The target is a bacterial DUF2225 domain-containing protein.

Target sequence: MAEPDTHMPGKPCPICSQLKDEEYAFQKFGREENNTSLPIATNLLTKVHDFHPLSNRKFQLHQCPQCASCFLYRTDYEYLVNGSEDEEFLTRLTTEQTEVYLNHILLNNPLS

Starting antibody Fv, with each chain numbered sequentially: VH: EVQLVESGGGLVQPGKSLKLSCEASGFTVNYYEMHWVRQAPGRGLESVAYIEMLSDYAKYADAVKGRFTVSRDNAKNLLFLQMNILKSEDTAMYYCARVENEKLYWGQGTMVTVSS VL: DIQMTQSPSSLPASLGDRVTINCQASQDIGDLLNWYQQKPGKAPKLLIYYADNLEDGVPSRFSGSGSGRDSSFTISSLESEDIGSYYCQQSGYGPYTFGPGTKLEIK

Predicted starting complex, target first:
Amino acid sequence: MAEPDTHMPGKPCPICSQLKDEEYAFQKFGREENNTSLPIATNLLTKVHDFHPLSNRKFQLHQCPQCASCFLYRTDYEYLVNGSEDEEFLTRLTTEQTEVYLNHILLNNPLS
Amino acid sequence: EVQLVESGGGLVQPGKSLKLSCEASGFTVNYYEMHWVRQAPGRGLESVAYIEMLSDYAKYADAVKGRFTVSRDNAKNLLFLQMNILKSEDTAMYYCARVENEKLYWGQGTMVTVSS
Amino acid sequence: DIQMTQSPSSLPASLGDRVTINCQASQDIGDLLNWYQQKPGKAPKLLIYYADNLEDGVPSRFSGSGSGRDSSFTISSLESEDIGSYYCQQSGYGPYTFGPGTKLEIK
Repeated sequence: MAEPDTHMPGKPCPICSQLKDEEYAFQKFGREENNTSLPIATNLLTKVHDFHPLSNRKFQLHQCPQCASCFLYRTDYEYLVNGSEDEEFLTRLTTEQTEVYLNHILLNNPLS
Repeated sequence: EVQLVESGGGLVQPGKSLKLSCEASGFTVNYYEMHWVRQAPGRGLESVAYIEMLSDYAKYADAVKGRFTVSRDNAKNLLFLQMNILKSEDTAMYYCARVENEKLYWGQGTMVTVSS
Repeated sequence: DIQMTQSPSSLPASLGDRVTINCQASQDIGDLLNWYQQKPGKAPKLLIYYADNLEDGVPSRFSGSGSGRDSSFTISSLESEDIGSYYCQQSGYGPYTFGPGTKLEIK
């Protein structure tokens, strides 16, 4: 078993403790009473990389500035006749998953 | 050299299943968003399904939702489309495609015919 | 899903003609629109991406323009090898959706 090197023993991360392993939000025109949003703590994460840099189909690596834990931020978006449907997903990554994404970034952007 | 080769098409009866394969060479399938797009004879292009890079997240066209499943085999560098409960309207050429910066790069396709 | 339309559906033209194909999205897609050529019996091939960028190896007689909901594709001087169908495709929102196609024929 491996733990992040940045983990403070016996203390939960003040940012990441506010986030579940899977977070989901939904917004729909015409049903706004049922809209949800991601936890406000999501806004404290730093965007590390954008896999779809020119697209409204978001697929991004985010990192907690306190404990360095990484999250995958994704959106799924659909236009309808009278508006839109938006889904947002935030997924906590394991150390192994984080390494896969970081290696992919290095292989495709070796000078940065 | 980058190549995509689809296989597994053929003639099947309605209600039966078929599994399409897409063999990728020159790149790692898991590192790219991958799509299945189909074209009925004499018709235009229709998105069927896609699977995101580095994840199992997949999305399906309404016409195939619940019947089709897209997946990868990373060890063999393959993309699959499992097609269940086939209907005559599923008759089409099926293309595997790789996404790079929101652009599609296509294989040559495999033909699926669903007929009594 | 974003509905895509194209006009004309069929386009007979003579060699050397300037040819224009129009594409419209049901919603604003910015410049996140691609054009593909499909020659008879072949898989589609990318020609134009992000509305007006020419793919490497594609002849300069092909061009695109547009943003928002409206885009166009132009062949400045038609050649015999340009026979086939042309499809626009929005790439900004999932799922990707295609126009119904324009069949280009030499008369």

All structures and outcomes below come from computational prediction of the binding interface, not from measurement.

## Light Ser91Ile

Light Ser91, in CDR-L3, only grazes target Ser55 and Arg57. With isoleucine in its place, the model finds the mutant less likely to bind than the starting design, which serves as the reference. No reliable pose emerges, so crowding by the branched side chain is only a possible cause.

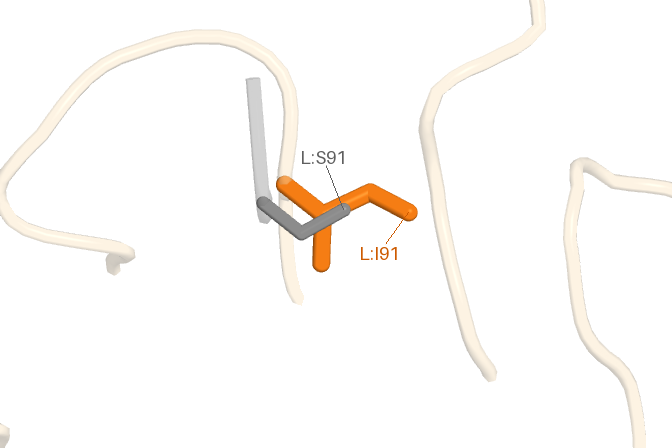
Light Ser91Ile, with the old side chain gray and the new one orange; target residues, blue in these close-ups, are too distant to appear here. Only one of the repeated predictions is pictured each time, with dashes for its possible hydrogen bonds; the text counts only contacts that most of the models share.

## Heavy Tyr32Gly + light Tyr93Lys

Heavy Tyr32, in CDR-H1, brushes target Asn108, while light Tyr93, in CDR-L3, hydrogen-bonds to target Asn56 and packs against it and Tyr77. Predicted binding becomes much less likely, and the pose is uncertain. Glycine may loosen its loop, and lysine lacks a flat packing face, but the two effects cannot be separated.

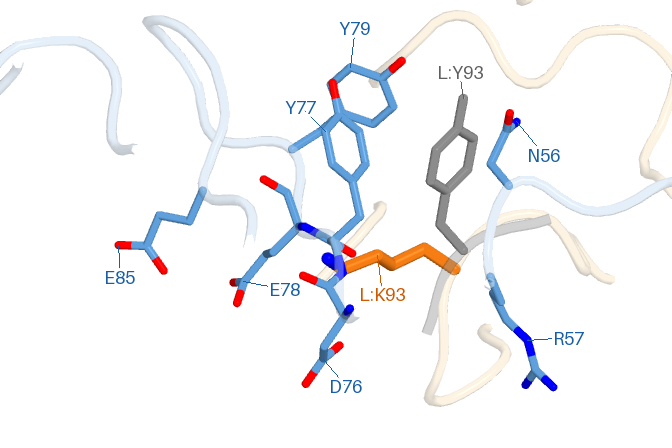
Light Tyr93Lys, laid onto the reference pose, near target Asn56, Tyr77 and Tyr79.

## Heavy Leu54Trp + light Gln27Leu

Heavy Leu54, in CDR-H2, rests against target Val100, Tyr101 and His104 and makes a backbone hydrogen bond to Tyr101. Light Gln27, in CDR-L1, just reaches target Tyr79. This mutant is far less likely to bind, by the model, and cannot be placed with confidence. Tryptophan may be too bulky against the target helix, although the light-chain mutation could also contribute.

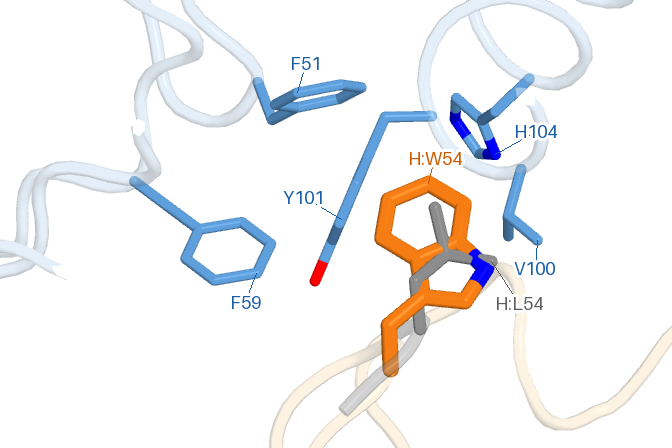
Heavy Leu54Trp beside target Val100, Tyr101 and His104.

## Heavy Glu102Tyr + light Tyr93Leu

Heavy Glu102, in CDR-H3, forms a salt bridge with target Arg57 and lies against Ser55. Light Tyr93 contacts target Asn56 and Tyr77. Replacing both lowers the predicted likelihood of binding. There is no dependable pose to inspect, but the mutations remove a complementary charge and an aromatic ring, and either loss could matter.

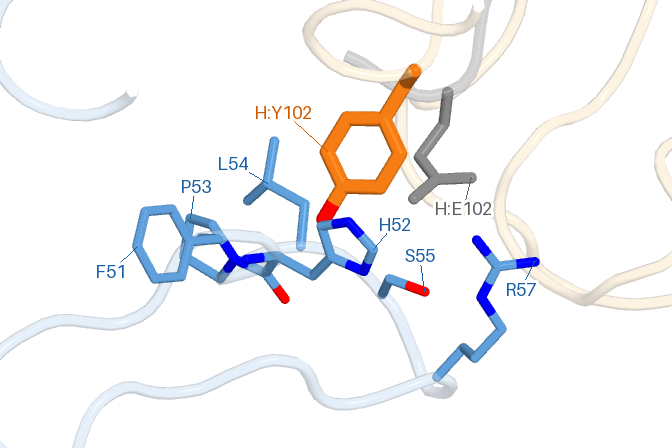
Heavy Glu102Tyr near target His52, Ser55 and Arg57.

## Heavy Glu102Trp + light Tyr93Val

The same two residues change, the heavy glutamate paired with target Arg57 and the light tyrosine resting on target Asn56 and Tyr77. The model rates binding as much less likely, again without a trustworthy pose. Tryptophan presumably cannot replace the negative charge, and valine offers little of the ring's surface.

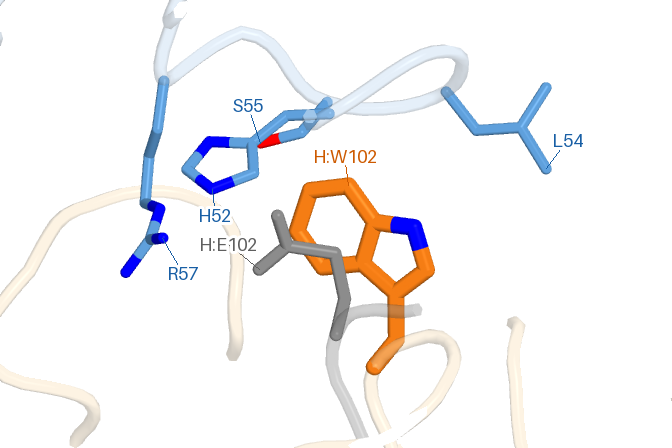
Heavy Glu102Trp, laid onto the reference pose, near target His52, Ser55 and Arg57.

## Heavy Tyr57Val

Heavy Tyr57, in CDR-H2, packs against Arg74 and hydrogen-bonds to Asp76, both on a target strand. The valine mutant is less likely to bind, according to the model. Its pose is unresolved, but a short aliphatic side chain probably cannot cover the arginine as a ring does.

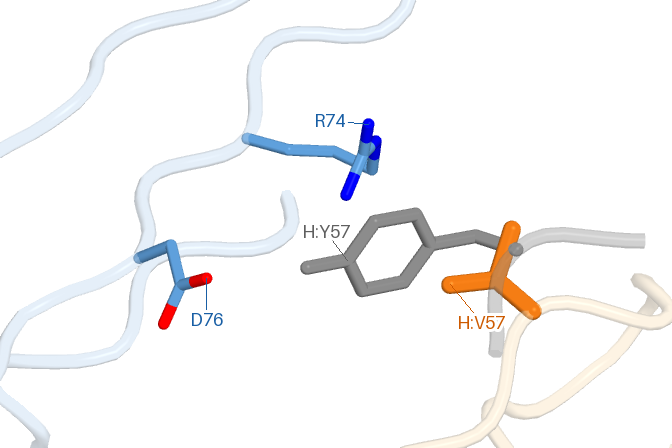
Heavy Tyr57Val opposite target Arg74 and Asp76.

## Heavy Tyr32Arg + light Tyr93Phe

Heavy Tyr32 lies at the edge of target Asn108, and light Tyr93 both packs and hydrogen-bonds at target Asn56. The predicted chance of binding is essentially unchanged, and the reference is retained. Heavy Arg32 gains a hydrogen bond to Asn108, while light Phe93 loses the one to Asn56 but still packs against Asn56 and Tyr77. Two other packing contacts, to target Leu54 and Ser55, lapse. The ring at light 93 may matter more than its hydroxyl, though gains and losses could simply cancel.

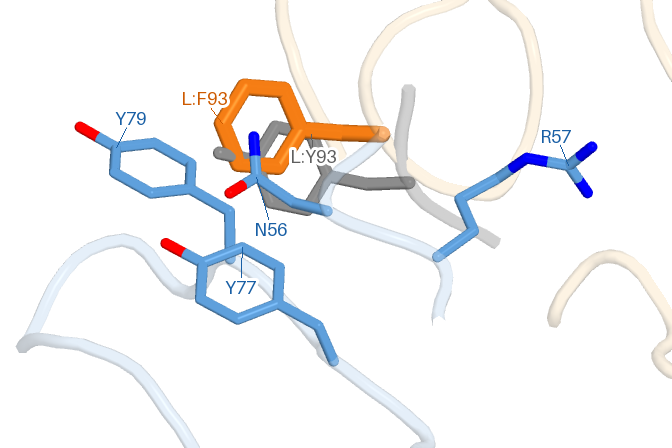
Light Tyr93Phe beside target Asn56 and Tyr77.

## Heavy Tyr57Trp

This mutation replaces the tyrosine that lies on target Arg74 and hydrogen-bonds to Asp76. By the model, the mutant is more likely to bind, and it becomes the reference. Heavy Trp57 keeps the packing on Arg74 without the hydrogen bond. Together with the valine result, this suggests that the site rewards a broad aromatic face, which suits arginine's flat, positively charged end.

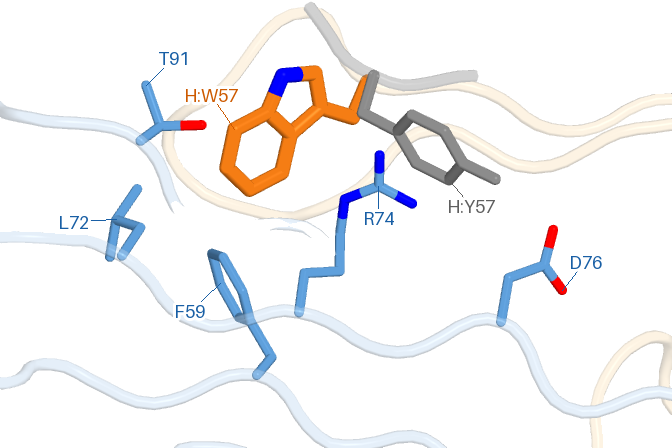
Heavy Tyr57Trp with target Arg74, Asp76 and neighboring residues.

## Light Ser91Asn + light Gly94Glu

Both CDR-L3 residues make only glancing contacts, Ser91 with target Ser55 and Arg57, and Gly94 with target Arg57 and Tyr77. Binding is predicted to be less likely than for the new reference. Light Asn91 adds nothing, and light Glu94 forms a salt bridge with Arg57 but sits close to target Asp76. Light Leu32 also loses its packing on target Leu54 and Ser55. Repulsion and lost packing may outweigh the new bridge.

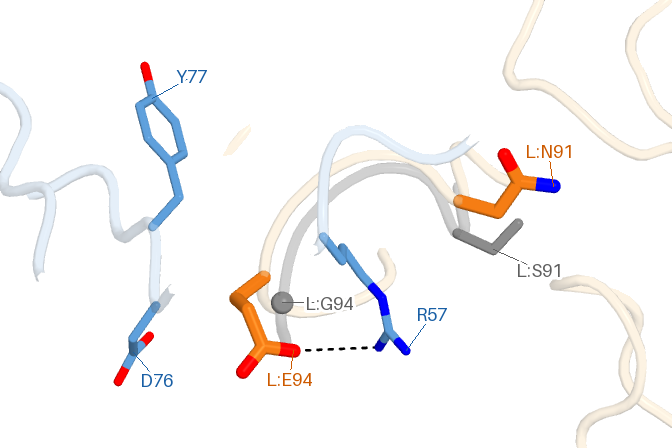
Light Ser91Asn + light Gly94Glu near target Arg57, Asp76 and Tyr77.

## Light Ser91Glu

Here the serine skirting target Ser55 and Arg57 changes alone. The model again judges binding less likely. Light Glu91 makes no salt bridge with Arg57, and light Leu32 slips off target Ser55. As with isoleucine and asparagine, a larger side chain may disturb the surrounding loops.

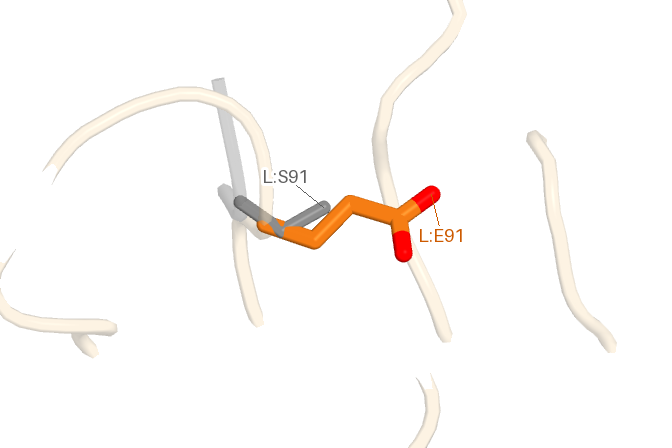
Light Ser91Glu, with no target residue close enough to be drawn.

## Heavy Tyr31Ser + light Gly94Ile

Heavy Tyr31, in CDR-H1, packs against target His104, and light Gly94 skims target Arg57 and Tyr77. The predicted likelihood of binding falls sharply. Heavy Ser31 hardly reaches His104, light Ile94 presses on Arg57, and the pose shifts. Heavy Glu52 trades its hydrogen bond to target His52 for a salt bridge with Arg74, while heavy Glu102 loses Ser55 and Arg57. Either mutation could drive this apparently costly rearrangement.

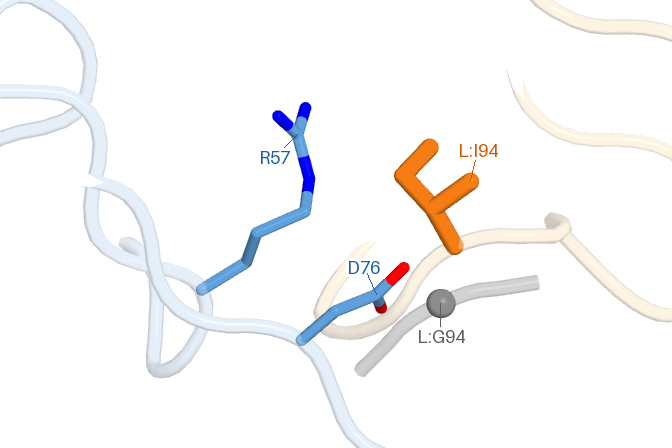
Light Gly94Ile beside target Arg57 and Asp76.

## Light Gly94Ala + light Tyr96Asn

Light Gly94 has only marginal contacts, whereas light Tyr96, also in CDR-L3, packs against target Arg57 and hydrogen-bonds to it. The mutant is less likely to bind, by the model. Light Ala94 remains marginal and Asn96 has no lasting contact. The cause could be the lost tyrosine or a loop shape that needs glycine.

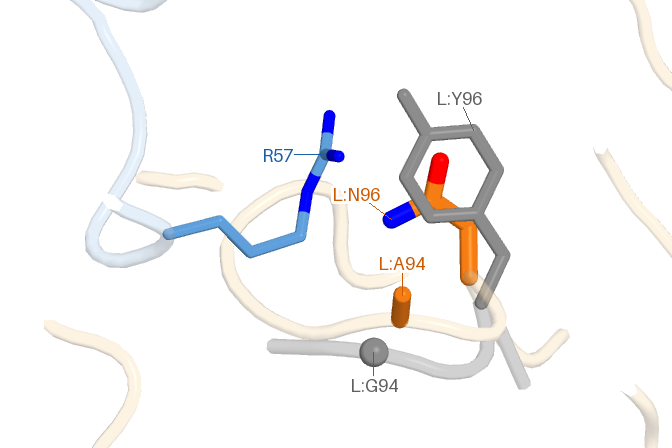
Light Gly94Ala + light Tyr96Asn near target Arg57.

## Light Gly94Arg

The glycine bordering target Arg57 and Tyr77 is now the only residue replaced. Binding becomes far less likely in the prediction. Light Arg94 packs against Arg57, bringing two positive charges together. Heavy Glu52 takes over heavy Glu102's salt bridge to Arg57, and light Leu32 and Gly92 lose contacts with target Ser55. Repulsion probably contributes, but since acidic and nonpolar replacements also accompany declines, limited room or backbone geometry may be the shared cause.

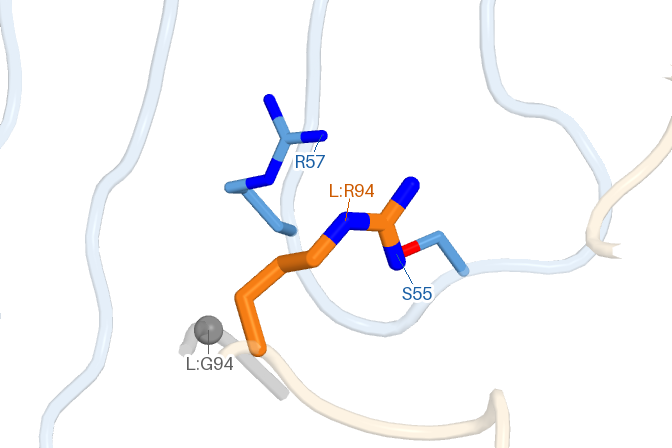
Light Gly94Arg next to target Ser55 and Arg57.

## Heavy Tyr50Trp

Heavy Tyr50, in CDR-H2, has only slight contact with target Arg57. The model finds the mutant about as likely to bind as the reference, which stays in place. Heavy Trp50 makes no persistent target contact, so its larger ring seems to bring no benefit.

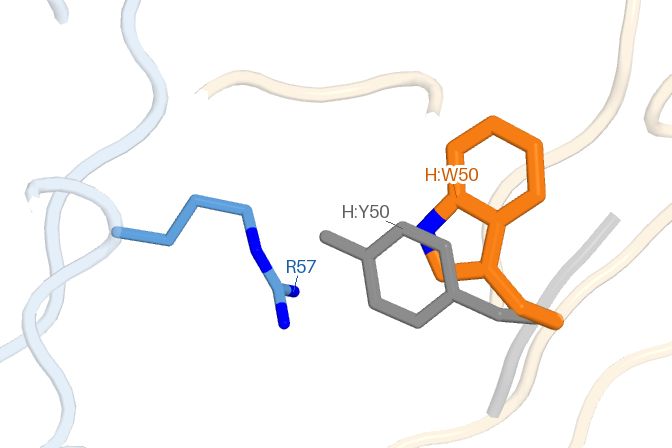
Heavy Tyr50Trp near target Arg57.

## Light Tyr96Thr

This mutation removes the tyrosine that packs on and hydrogen-bonds to target Arg57. Predicted binding is much the same, and the mutation is not carried forward. Light Thr96 has no stable contact with the target, so the tyrosine's interactions appear dispensable. That points toward Gly94Ala as the liability in the earlier pair, although asparagine and threonine need not behave alike.

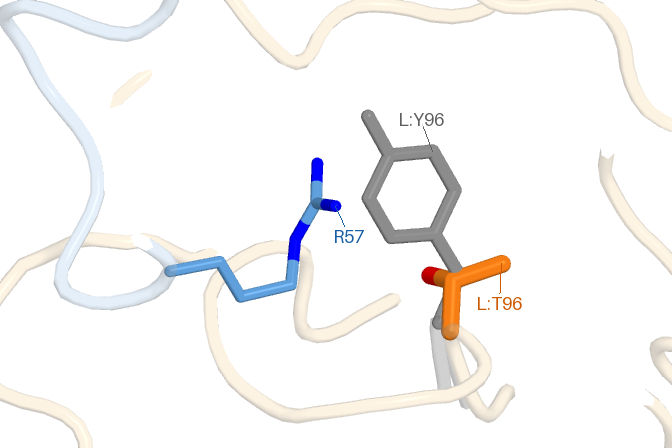
Light Tyr96Thr near target Arg57.

## Heavy Glu33Asp

Heavy Glu33, in CDR-H1, hydrogen-bonds to target His52 and forms a salt bridge with Arg57. Shortening it by one carbon makes binding less likely, by the model. Heavy Asp33 keeps the hydrogen bond but loses the bridge. Heavy Glu52 turns from target His52 to Arg74, and light Leu32 leaves target Leu54 and Ser55. The position evidently needs reach as well as charge.

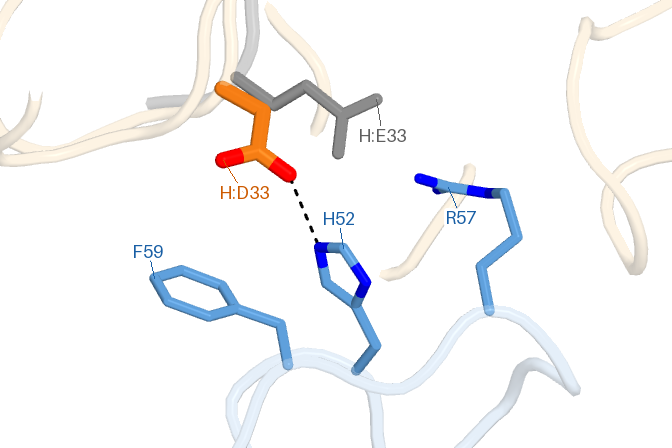
Heavy Glu33Asp with target His52, Arg57 and Phe59.

## Heavy Asn30Gln + light Leu32Arg

Heavy Asn30, in CDR-H1, has no regular target contact, while light Leu32, in CDR-L1, packs against target Leu54 and Ser55. The model considers this mutant much less likely to bind. Heavy Gln30 grazes target Val100, and light Arg32 packs on target Leu54 and hydrogen-bonds to its backbone. However, light Tyr50 loses that leucine, and heavy Glu102 and light Tyr96 give way to heavy Glu52 and Tyr50 at target Arg57. The new arginine may unsettle this network, though its effect is not isolated.

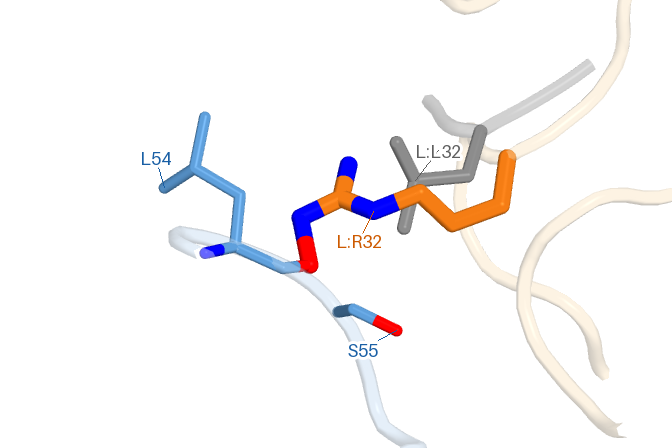
Light Leu32Arg beside target Leu54 and Ser55.

## Heavy Tyr31Asn + heavy Met53Leu

Heavy Tyr31 rests on target His104, and heavy Met53, in CDR-H2, packs against target Phe51, Phe59 and His104. This mutant is more likely to bind, by the model, and replaces the reference. Heavy Asn31 keeps the packing on His104 and hydrogen-bonds to it, while Leu53 retains all three of methionine's partners. Heavy Glu52 gains packing on target His52, and heavy Lys59 loses packing on Asp76. The amide's hydrogen bond or the fit of a less flexible hydrophobic side chain could explain the gain.

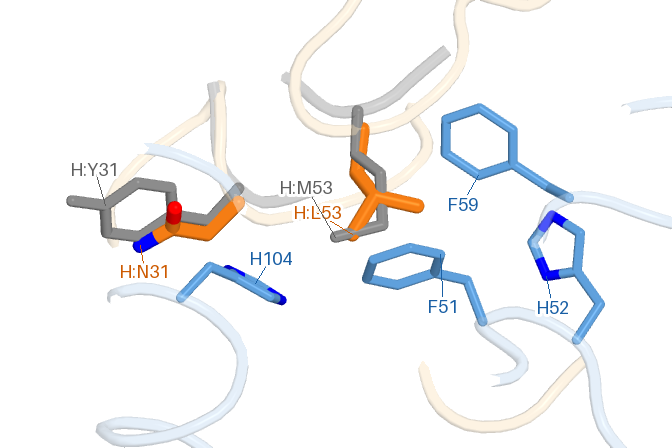
Heavy Tyr31Asn + heavy Met53Leu with target Phe51, His52, Phe59 and His104.

## The final design and the target's preferences

The best design carries heavy Tyr31Asn + Met53Leu + Tyr57Trp, with the light chain unchanged. By the model it is much more likely to bind than the starting design, and its interface is predicted with moderate confidence.

Final sequence: VH: EVQLVESGGGLVQPGKSLKLSCEASGFTVNNYEMHWVRQAPGRGLESVAYIELLSDWAKYADAVKGRFTVSRDNAKNLLFLQMNILKSEDTAMYYCARVENEKLYWGQGTMVTVSS VL: DIQMTQSPSSLPASLGDRVTINCQASQDIGDLLNWYQQKPGKAPKLLIYYADNLEDGVPSRFSGSGSGRDSSFTISSLESEDIGSYYCQQSGYGPYTFGPGTKLEIK

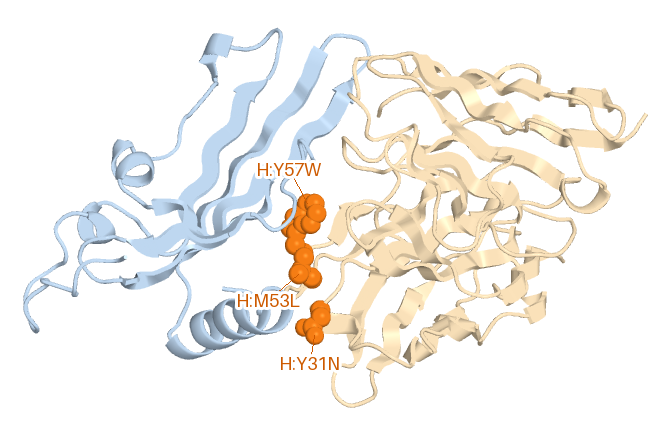
The final complex, with the target pale blue, the binder pale orange and the side chains that differ from the start as orange spheres.

The predictions favor glutamates at heavy 33 and 102, holding target His52 and Arg57, and a large aromatic at heavy 57 over target Arg74, with heavy Lys59 pairing with Asp76. Leucines at heavy 53 and 54 suit the surface formed by target Phe51, Phe59, Tyr101 and His104, and asparagine at heavy 31 supplies a hydrogen bond to that histidine. On the light chain, they favor leucine at 32 against target Leu54, a ring at 93 against target Asn56, and small residues at 91 and 94. Several of these preferences rest on paired mutations and remain tentative. Heavy 50 and light 96 each tolerate a substitution.

The changes to avoid, by the same predictions, are shortening heavy Glu33, shrinking heavy 57, enlarging light 91 or 94, and placing positive charge beside target Arg57. Mutants that lose the salt bridge from heavy Glu102 to that arginine consistently fare worse in the model, even when they gain contacts elsewhere.